Interviewer: The target here is a sugar ABC transporter permease from Cyanophyceae, or possibly one domain of it. The chosen site sets a mixed chemical problem. Strands present oily side chains beside polar and charged ones, and nearby loops add exposed backbone. A binder has to cover the oily parts, pair with the charges and satisfy the backbone, all at once. Both partners' sequences come first, each numbered from one.

Target sequence: MTQQANFEITIAIQDADLDNDELQEETQNLREQLEESEIVESADLVAVNQAPVGSKAFGGFILGLLNAKVNPVNIKKLMGFLGDRLGNKQIELTLNTPDGREINLKASSREEFEFAFQKAQEWAKSNSTIEEKTNTDG
Starting binder, a 72-residue minibinder: SEEEIERKLKEIEELLEKYEAEMEKKEIEIYGYAVLNSGRYIVVLRDKNGNIYLLVAKDIGVLEEKIKKVLQ

Computed backbone of the complex, before any changes:
């Protein structure tokens, strides 16, 4: 049985009030905050391995994208952390589990994000033995 | 490996070329693409309204299905 297999989360961020420079700066700040918080095992900008000429890449990275690896015990903390910091932004994320399951959710407000988070919790409880094993610790 | 990542990147590029004309017609731009160290493919598309579509897939066939859904 997988004792500590991480979820992989890919997050795409939009903000209509930010230009590209501002959005990438906010994304870099979020990455640093995630790493400093120790909520995730890792958080990285998504590097473009080969950018087309005139591409939408910004500084060698895809604009507004993060990829993180997170221990299942910290999923609730991560979603709260994101909700507190991204509540006024448009967000799409894809969560991939170690057993091959995938959840994609979109949120364009704090309320939508909290709803999507609740659904992710319900999904994790009904289908994940890893989450049940670790639910007693907060 | 670097060789496997390069191979997967070419798979993405060929797939994007396959749909390039349709994307252009529908004003959908390729915002970026990558292969993660986990081996997953990533394509990010943006439509004319500014909506971002994050397409993550374990194999190229699933990625193609996701691209087709954006183009519908």
């Amino acid at each position: 049985m997988t004792q500590q297999a991480n979820f992989e989360i890919t997050i795409a961020i939009q903000d209509a009030d930010l230009d590209n420079d501002e959005l990438q700066e906010e994304t870099q700040n979020l990455r640093e905050q995630l790493e400093e918080s120790e909520i995730v095992e890792s958080a990285d900008l998504v590097a473009v391995n080969q950018a087309p000429v005139g591409s939408k890449a910004f500084g060698g990275f895809i604009l507004g994208l993060l990829n993180a690896k997170v221990n299942p015990v910290n999923i609730k903390k991560l979603m709260g952390f994101l909700g507190d910091r991204l509540g006024n932004k448009q967000i799409e994320l894809t969560l991939n589990t170690p057993d091959g399951r995938e959840i994609n959710l979109k949120a364009s407000s704090r309320e939508e994000f909290e709803f999507a988070f609740q659904k992710a919790q319900e999904w994790a409880k009904s289908n994940s033995t890893i989450e049940e094993k670790t639910n007693t610790d907060g | 490996s670097e060789e496997e990542i390069e191979r997967k990147l070419k798979e993405i590029e060929e797939l994007l070329e396959k749909y390039e004309a349709e994307m252009e017609k529908k004003e959908i731009e390729i915002y970026g693409y990558a292969v993660l160290n986990s081996g997953r493919y990533i394509v990010v598309l943006r439509d004319k309204n500014g909506n971002i579509y994050l397409l993550v897939a374990k194999d190229i066939g699933v990625l193609e299905e996701k691209i087709k859904k954006v183009l519908q």

Designer: One caution applies throughout: the structures and the binding outcomes are all computed, and none has been measured. In the starting model, strands carry most of the binder's contacts, with two helices adding more at the edges.

Interviewer: Take E29W/Y33L/S38R first. Two replacements are on strand 1 and the third is in the loop after it. Is this mutant an upgrade?

Designer: No, it's a large predicted downgrade, so the starting design remains the best design so far. There, the binder's Glu29 forms a salt bridge with the target's Lys56, Tyr33's side chain hydrogen-bonds to the backbone of Gln50, and Ser38 hydrogen-bonds to Glu8. The mutant has no reliable modelled pose, so its new contacts can't be read. One plausible factor is that Trp29 has no negative charge to offer Lys56, but the three replacements can't be separated.

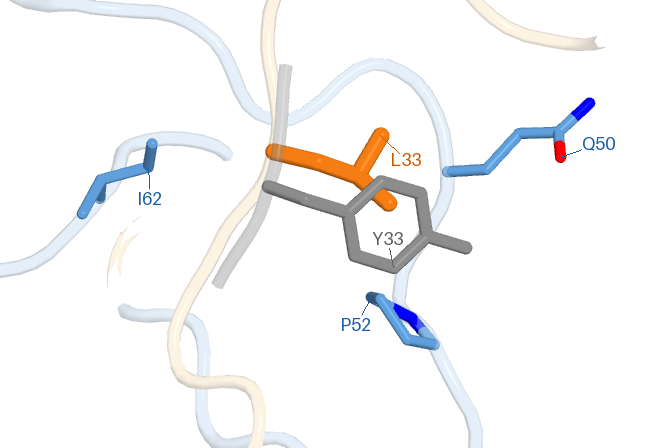
Close-up of Y33L, with the old side chain in gray, the new one in orange and the target's Gln50, Pro52 and Ile62 in blue. Here and below, any dashes link polar atoms that lie close in one sampled model; the text counts only contacts that most of the models share.

Interviewer: Does S38N/L54A favour binding or disfavour it? One replacement is in the loop, the other on strand 3.

Designer: The prediction is that it disfavours it, strongly, and the starting design stays in place. Leu54 packs against the target's Thr10, Ala12, Glu92 and Leu93, while its backbone hydrogen-bonds to Glu92. Alanine is much smaller, so I infer that it fills that patch poorly. Ser38's bond to Glu8 is also at stake, and without a dependable pose the model can't divide the blame.

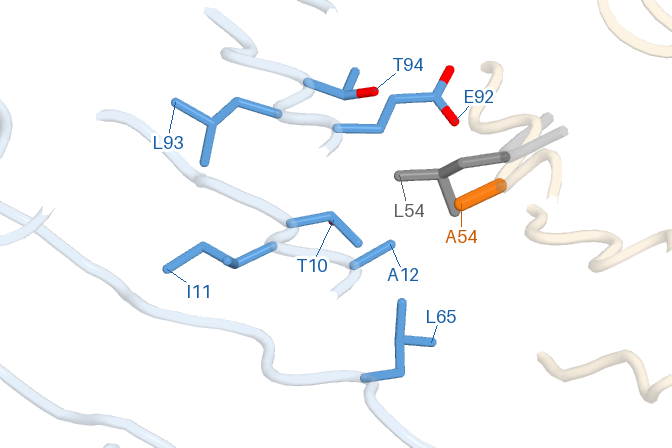
Close-up of L54A beside the target's Thr10, Ile11, Ala12, Leu65, Glu92, Leu93 and Thr94.

Interviewer: Next is L9V/Y53E, on helix 1 and strand 3. Does it leave binding unchanged?

Designer: No, predicted binding goes up, by a plain margin, and this mutant becomes the best design so far. Val9 still packs against the target's Asn49, as Leu9 did. Tyr53 has only light contact with Glu92 and Lys106, whereas Glu53 forms a salt bridge with Lys106. That attraction probably helps, even though Glu53 also sits near the like-charged Glu92. The binder's Arg46 now lies close to Lys56, another like-charge pairing. Neither replacement is tested alone, so the credit is shared.

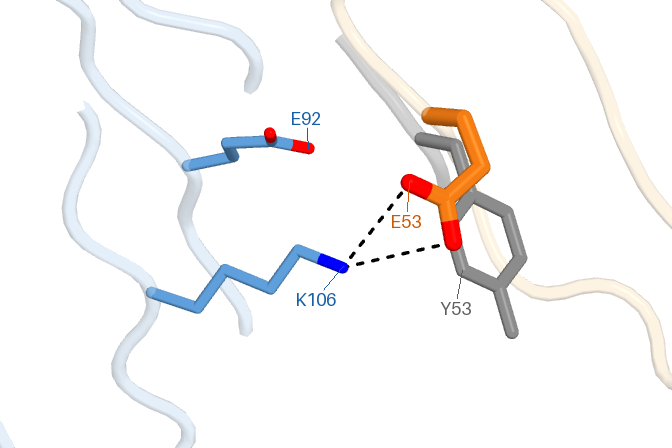
Close-up of Y53E, with the target's Glu92 and Lys106.

Interviewer: Building on that, will V9A/I52H/K66R let the binder engage the target more strongly? It touches helix 1, strand 3 and helix 2.

Designer: No, far less strongly, according to the prediction, and it isn't carried forward. Ala9 still packs against Asn49, and Arg66 keeps Lys66's salt bridge with the target's Glu102. The visible loss is at position 52: Ile52 packs on Gln14 and bonds to it through its backbone, while His52 keeps only the packing. That lost bond may contribute, though the mutant doesn't isolate it.

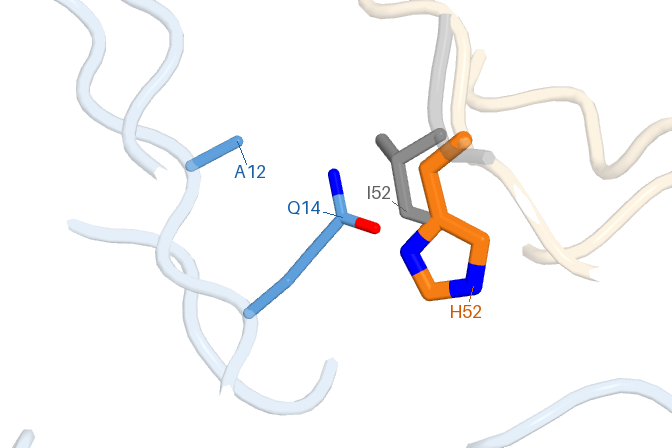
Close-up of I52H, with the target's Ala12 and Gln14.

Interviewer: L54F/V56I enlarges two side chains on strand 3. Is it an upgrade?

Designer: No, a large downgrade by prediction, and the best design so far is unchanged. Leu54 covers Thr10, Ala12, Glu92 and Leu93, and Val56 packs on Thr10 and Thr94. Both replacements are bulkier, so crowding is a reasonable inference. It remains only that, because the model settles on no trustworthy pose.

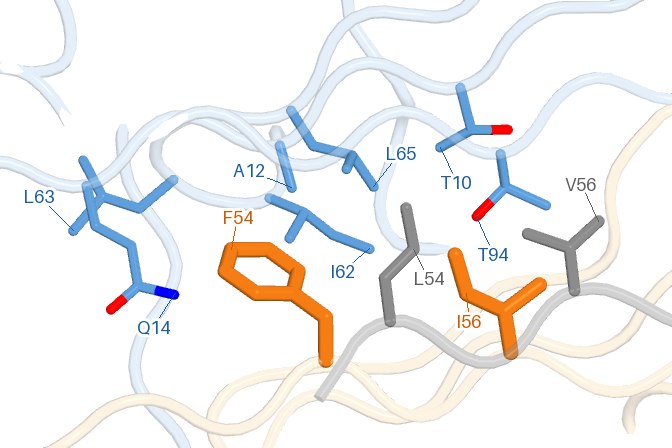
Close-up of L54F/V56I, with the target's Thr10, Ala12, Gln14, Ile62, Leu63, Leu65 and Thr94.

Interviewer: L54F also appears in E13R/L54F/K69R, this time with two helix replacements. Does that combination favour binding or disfavour it?

Designer: It disfavours it, with a large predicted loss, so nothing changes in the best design so far. Glu13 only lightly touches the target's Gln50, and the binder's own Lys69 has no steady contact with the target. Leu54 has far more to lose, which makes the bulkier Phe54 a likely contributor. Again the pose is too uncertain to confirm it.

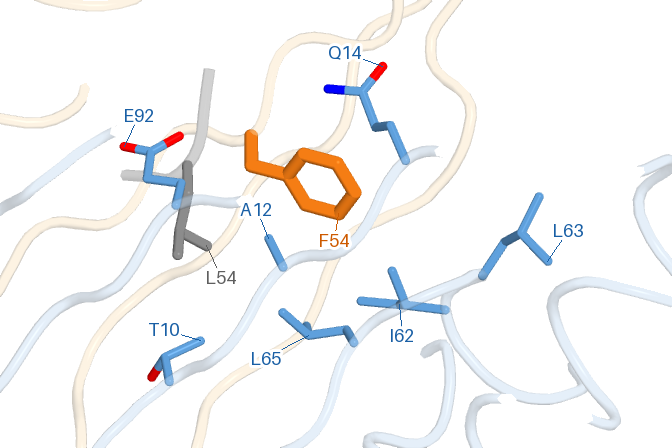
Close-up of L54F, with the target's Thr10, Ala12, Gln14, Ile62, Leu63, Leu65 and Glu92.

Interviewer: Now E29Y/L54N, on strands 1 and 3. Does it leave binding unchanged?

Designer: No, predicted binding goes down sharply, and the mutant is set aside. In the current best, Glu29 makes only light contact with Lys56, while Leu54 keeps its broad packing. Asparagine is polar and probably suits that oily contact poorly. The mutant's pose isn't reliable enough to show what replaces it.

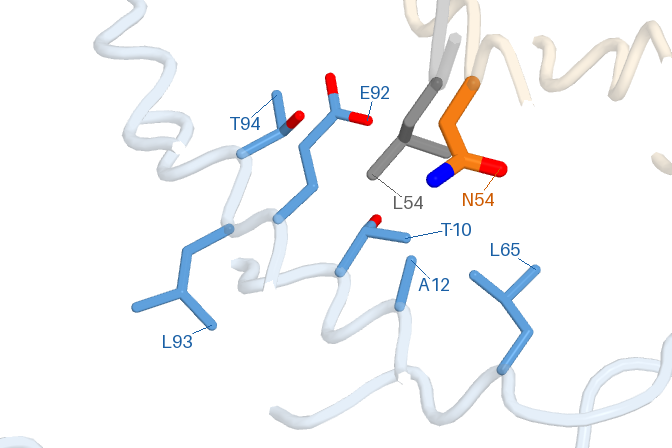
Close-up of L54N, with the target's Thr10, Ala12, Leu65, Glu92, Leu93 and Thr94.

Interviewer: Will R46I/G50S/E53P let the binder engage the target more strongly? The first is on strand 2, the others on strand 3.

Designer: No, much less strongly, the model predicts, so the best design so far holds. Ile46 removes the like charge near Lys56, but makes no steady contact itself. Ser50 only grazes Gln14, where Gly50's backbone had bonded to it. Pro53 lightly touches Glu92 and loses the salt bridge with Lys106, as an uncharged side chain must. The binder's Ile42 gains packing on Leu65, which evidently doesn't compensate.

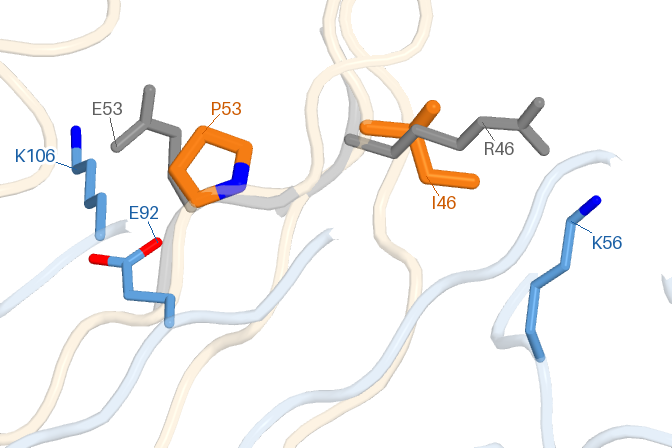
Close-up of R46I/E53P, with the target's Lys56, Glu92 and Lys106.

Interviewer: V9L/V35I/K66Q restores the original Leu9 and changes strand 1 and helix 2. Is it an upgrade?

Designer: No, the prediction is a large downgrade, and Val9, Val35 and Lys66 all stay. Leu9 packs on Asn49 just as Val9 does. Ile35 loses a light contact with that same residue, and Val56 stops packing on Thr10. Gln66 has no charge, so the salt bridge with Glu102 gives way to a light touch. That may matter, but it comes bundled with the other changes.

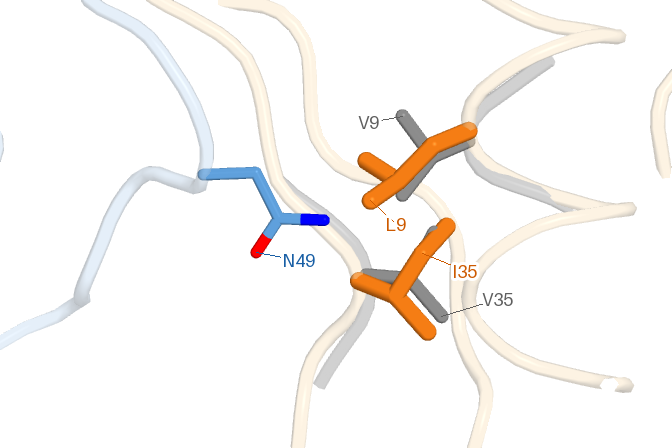
Close-up of V9L/V35I, with the target's Asn49.

Interviewer: Does V9Q/Y31I/K66L favour binding or disfavour it? These positions are on helix 1, strand 1 and helix 2.

Designer: It's predicted to disfavour it strongly, so this one isn't kept either. Gln9 still packs on Asn49. Ile31 keeps the backbone-to-backbone bond with Lys56 and the packing there, but loses Tyr31's packing on Ile62 and Leu63. Leu66 can't form the salt bridge with Glu102, and Val56 no longer packs on Thr10. Glu29 regains a salt bridge with Lys56 and Tyr33 packs on Ala51, yet the losses seem to weigh more.

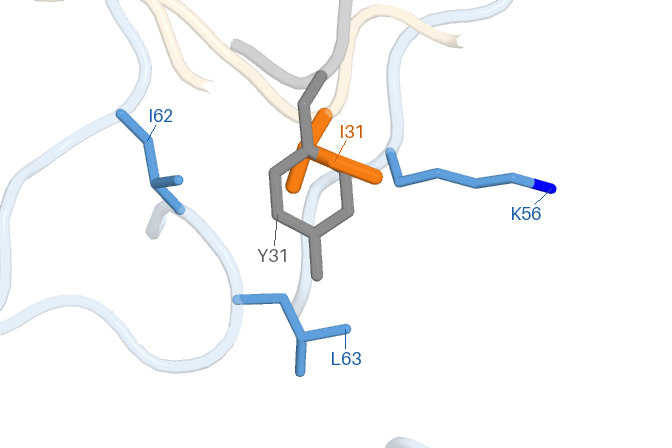
Close-up of Y31I, with the target's Lys56, Ile62 and Leu63.

Interviewer: Y33F/I42V/R46Q spreads across strands 1 and 2. Does it leave binding unchanged?

Designer: No, binding goes up in the prediction, by a plain margin, and this is the new best design so far. Phe33 keeps Tyr33's packing on the target's Pro52. Val42 keeps a light contact with Leu65 but gives up those with Thr10 and Val46. Gln46 lightly touches Gln14 and Lys56 without Arg46's positive charge, so relief from like-charge repulsion is a sensible inference. The gain still belongs to all three together.

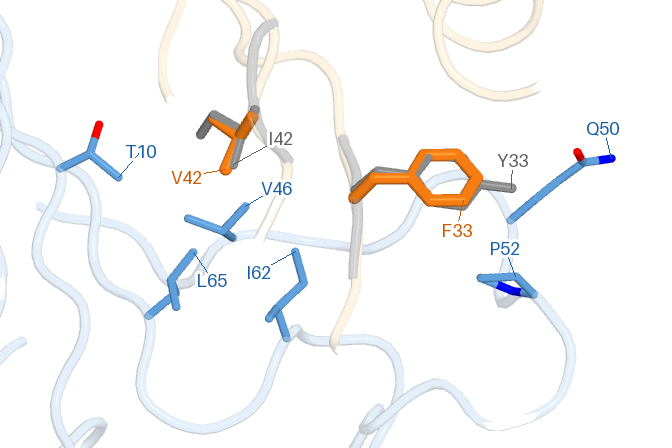
Close-up of Y33F/I42V, with the target's Thr10, Val46, Gln50, Pro52, Ile62 and Leu65.

Interviewer: From there, will I5M/S38E let the binder engage the target more strongly? One replacement is on helix 1, the other in the loop.

Designer: No, far less strongly, as predicted, and the best design so far stands. Met5 loses Ile5's light contact with Asn49. Glu38 gains a salt bridge with the target's Lys69, but Ser38's hydrogen bond to Glu8 disappears. Glu38 now packs against Glu8, and two negative charges side by side probably cost something.

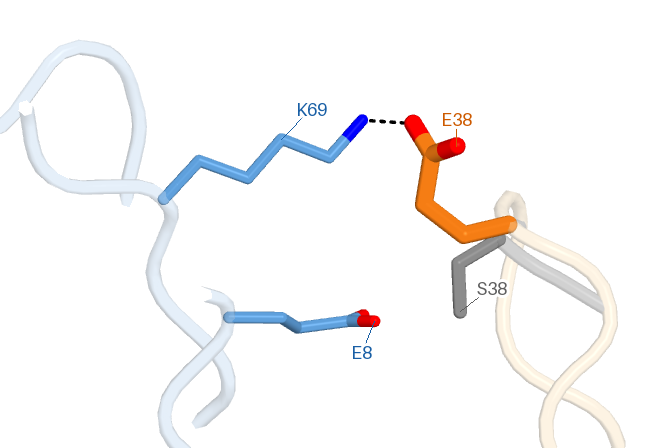
Close-up of S38E, with the target's Glu8 and Lys69.

Interviewer: Is E13H/E29R/I52F an upgrade? It combines helix 1, strand 1 and strand 3.

Designer: No, a plain downgrade by prediction, and it isn't adopted. His13 touches Gln50 as lightly as Glu13 did, and Arg29 loses a light contact with Gly54. Phe52 packs on Ala12 as well as Gln14, but its backbone bonds to Lys106 instead of Gln14. The larger aromatic ring may disturb the strand's pairing, though the contacts don't prove that.

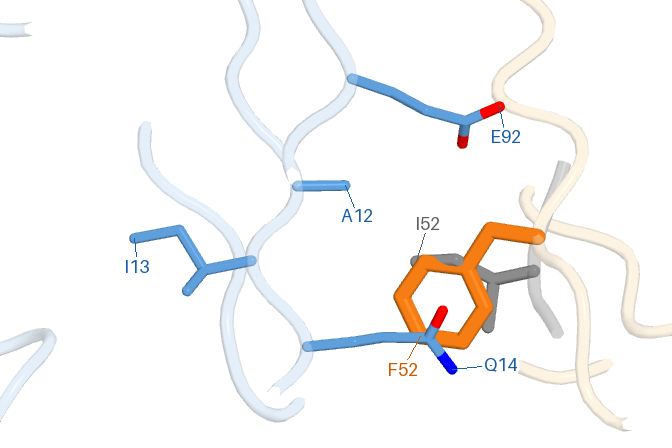
Close-up of I52F, with the target's Ala12, Ile13, Gln14 and Glu92.

Interviewer: I52L/L54N makes two replacements on strand 3. Does it favour binding or disfavour it?

Designer: It disfavours it, and the predicted drop is large, so both original residues remain. Leu52 keeps Ile52's packing and backbone bond with Gln14. Asn54 keeps the backbone bond to Glu92 but packs only there, losing Thr10, Ala12 and Leu93. A polar side chain is likely a poor stand-in for leucine here. Phe33 gains packing on Gln50 and Arg40's side chain bonds to Thr97's backbone, without rescuing the result.

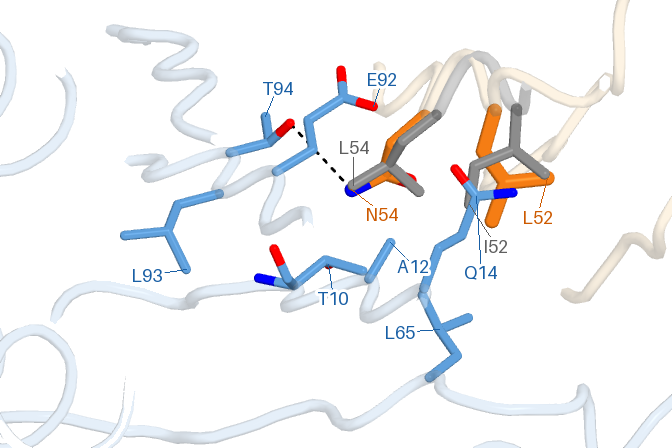
Close-up of I52L/L54N, with the target's Thr10, Ala12, Gln14, Leu65, Glu92, Leu93 and Thr94.

Interviewer: Does Y31W/A34S/I52T leave binding unchanged? Two positions are on strand 1 and one is on strand 3.

Designer: No, predicted binding goes down by a plain margin, and the best design so far keeps its place. Trp31 retains the packing on Lys56 and Leu63, but loses Ile62 and the side-chain bond to Leu63's backbone. Ser34 gains bonds to Ala47's backbone and to Asn49. Thr52 bonds to Gln14 through its side chain, while its backbone turns to Lys106. Thr52 is more polar than Ile52 and loses its packing, a possible part of the cost.

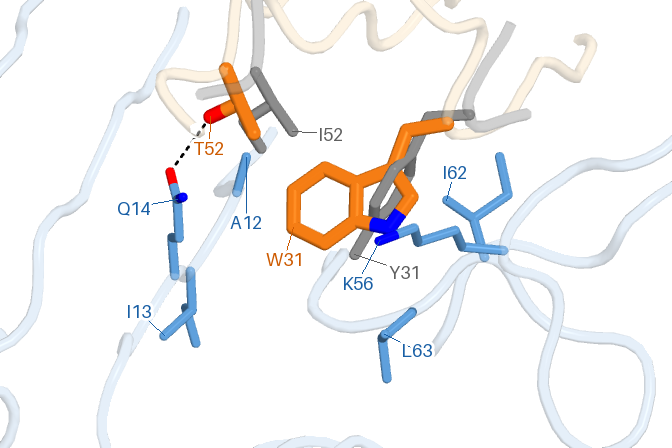
Close-up of Y31W/I52T, with the target's Ala12, Ile13, Gln14, Lys56, Ile62 and Leu63.

Interviewer: Will A34V/V56Q/K66H let the binder engage the target more strongly? It covers strand 1, strand 3 and helix 2.

Designer: No, much less strongly in the prediction, so it goes no further. Ala34 lightly touches Val46, Ala47 and Ile62, Val56 packs on Thr10 and Thr94, and Lys66 pairs with Glu102. Histidine is a less dependable positive charge than lysine, which may weaken that pairing. With no credible pose for the mutant, the contacts can't settle the cause.

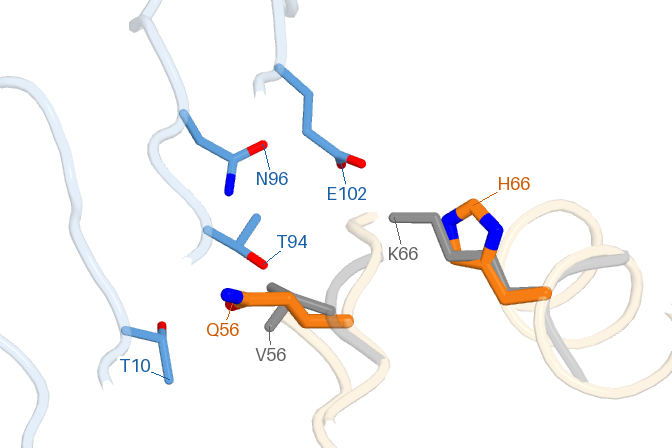
Close-up of V56Q/K66H, with the variant laid onto the earlier design's pose beside the target's Thr10, Thr94, Asn96 and Glu102.

Interviewer: V9A/G32I/A34S changes helix 1 and two positions on strand 1. Is it an upgrade?

Designer: No, more of a sidegrade: predicted binding is about the same, and the best design so far is retained. The pose shifts. Ala9 loses Asn49, while Ile32 packs on Val48, Gln50 and Phe61, and Ser34 bonds to Ala47's backbone. Ile30 also reaches Phe61. Tyr31 gives up its contacts with Ile62 and Leu63 and turns to Ala51, so gains and losses appear to balance.

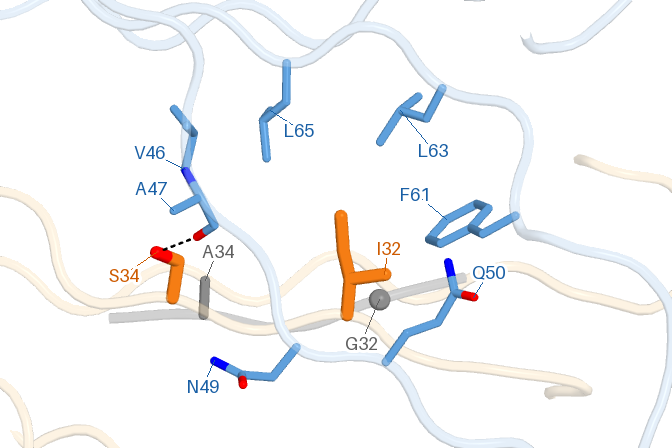
Close-up of G32I/A34S, with the target's Val46, Ala47, Asn49, Gln50, Phe61, Leu63 and Leu65.

Interviewer: V9A/F33Y/A34S returns Tyr33 alongside the smaller Ala9 and the polar Ser34. Does it favour binding or disfavour it?

Designer: Neither, it seems; the prediction is about level, and the existing best is kept. Ala9 still packs on Asn49, and Ser34 again bonds to Ala47's backbone. Tyr33 swaps Phe33's packing on Pro52 for light contacts along the loop and with Ile62. Both are aromatic, which may be why the exchange costs little in this setting.

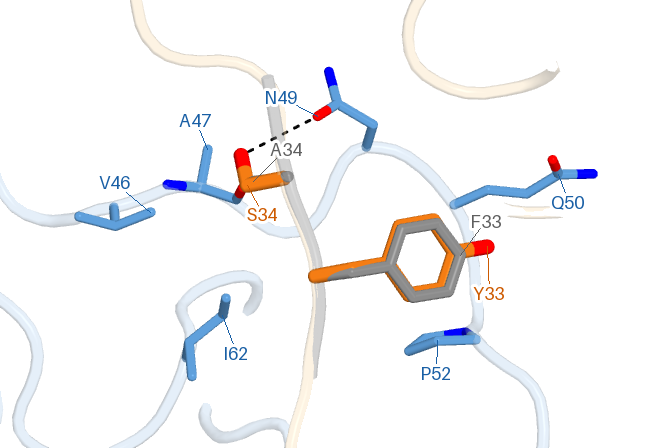
Close-up of F33Y/A34S, with the target's Val46, Ala47, Asn49, Gln50, Pro52 and Ile62.

Interviewer: Does G32I/F33Y/E53Y leave binding unchanged? It alters neighbours on strand 1 and one position on strand 3.

Designer: No, binding goes down a long way in the prediction, and the mutant isn't carried forward. Tyr53 lacks the negative charge that lets Glu53 pair with Lys106, a likely contributor. Ile32 and Tyr33 each appear in a mutant that roughly holds level, but that doesn't clear them in this combination. The model finds no pose firm enough to decide.

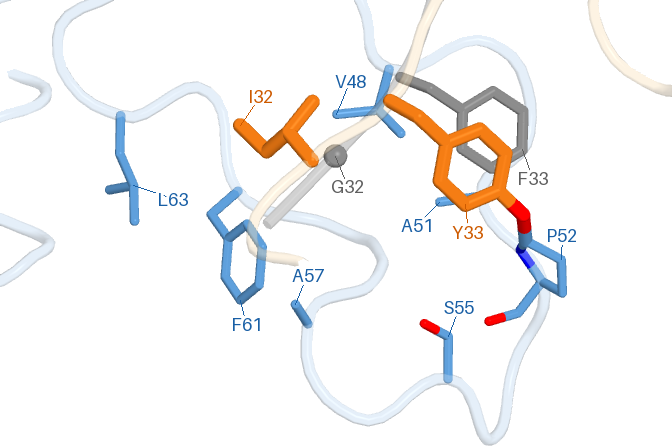
Close-up of G32I/F33Y, with the target's Val48, Ala51, Pro52, Ser55, Ala57, Phe61 and Leu63.

Interviewer: Which design is the overall best, then?

Designer: The one carrying L9V/Y33F/I42V/R46Q/Y53E relative to the start. Its predicted improvement over the starting design is large, and its modelled interface is confident.

Final binder: SEEEIERKVKEIEELLEKYEAEMEKKEIEIYGFAVLNSGRYVVVLQDKNGNIELLVAKDIGVLEEKIKKVLQ

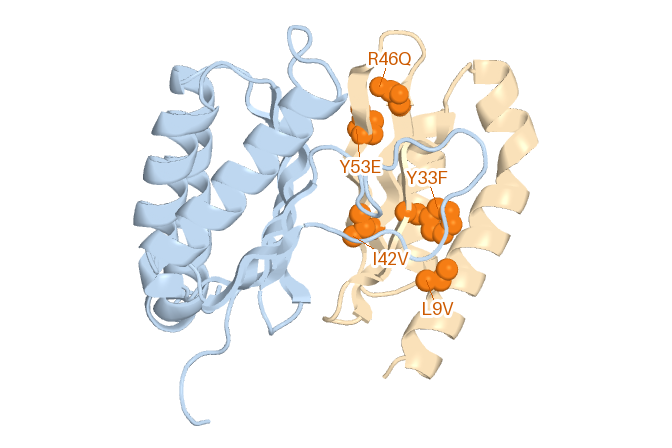
The whole final complex, with the target in pale blue, the binder in pale orange and the side chains that differ from the start as orange spheres.

Interviewer: What does this target want from a binder?

Designer: The predictions favour an oily centre on strand 3. Keep leucine at 54, facing Thr10, Ala12, Glu92 and Leu93: every mutant with a smaller, bulkier or polar residue there falls far behind, though always alongside other replacements. Keep isoleucine at 52 and valine at 56 too, with the same reservation. Gly50 and Ile52 also supply backbone bonds to Gln14, so avoid disturbing that strand.

Around this centre, match charges. Glu53 suits Lys106, Arg40 pairs with Glu8, and Lys66 pairs with Glu102. Even arginine at 66 appears in a losing mutant despite keeping its salt bridge, so charge alone isn't enough. Avoid positive charge near Lys56; the neutral Gln46 belongs to an improved combination. In the loop, small, polar Ser38 fits Glu8, and no replacement there is predicted to help.

On strand 1, keep Tyr31 for Ile62, Leu63 and Lys56, and an aromatic residue at 33 near Pro52. Position 9 looks more forgiving, since valine and alanine both appear in mutants that hold or gain. Serine at 34 may be tolerated as well. These are leads from combined replacements, and whether any of these designs really binds is still unknown.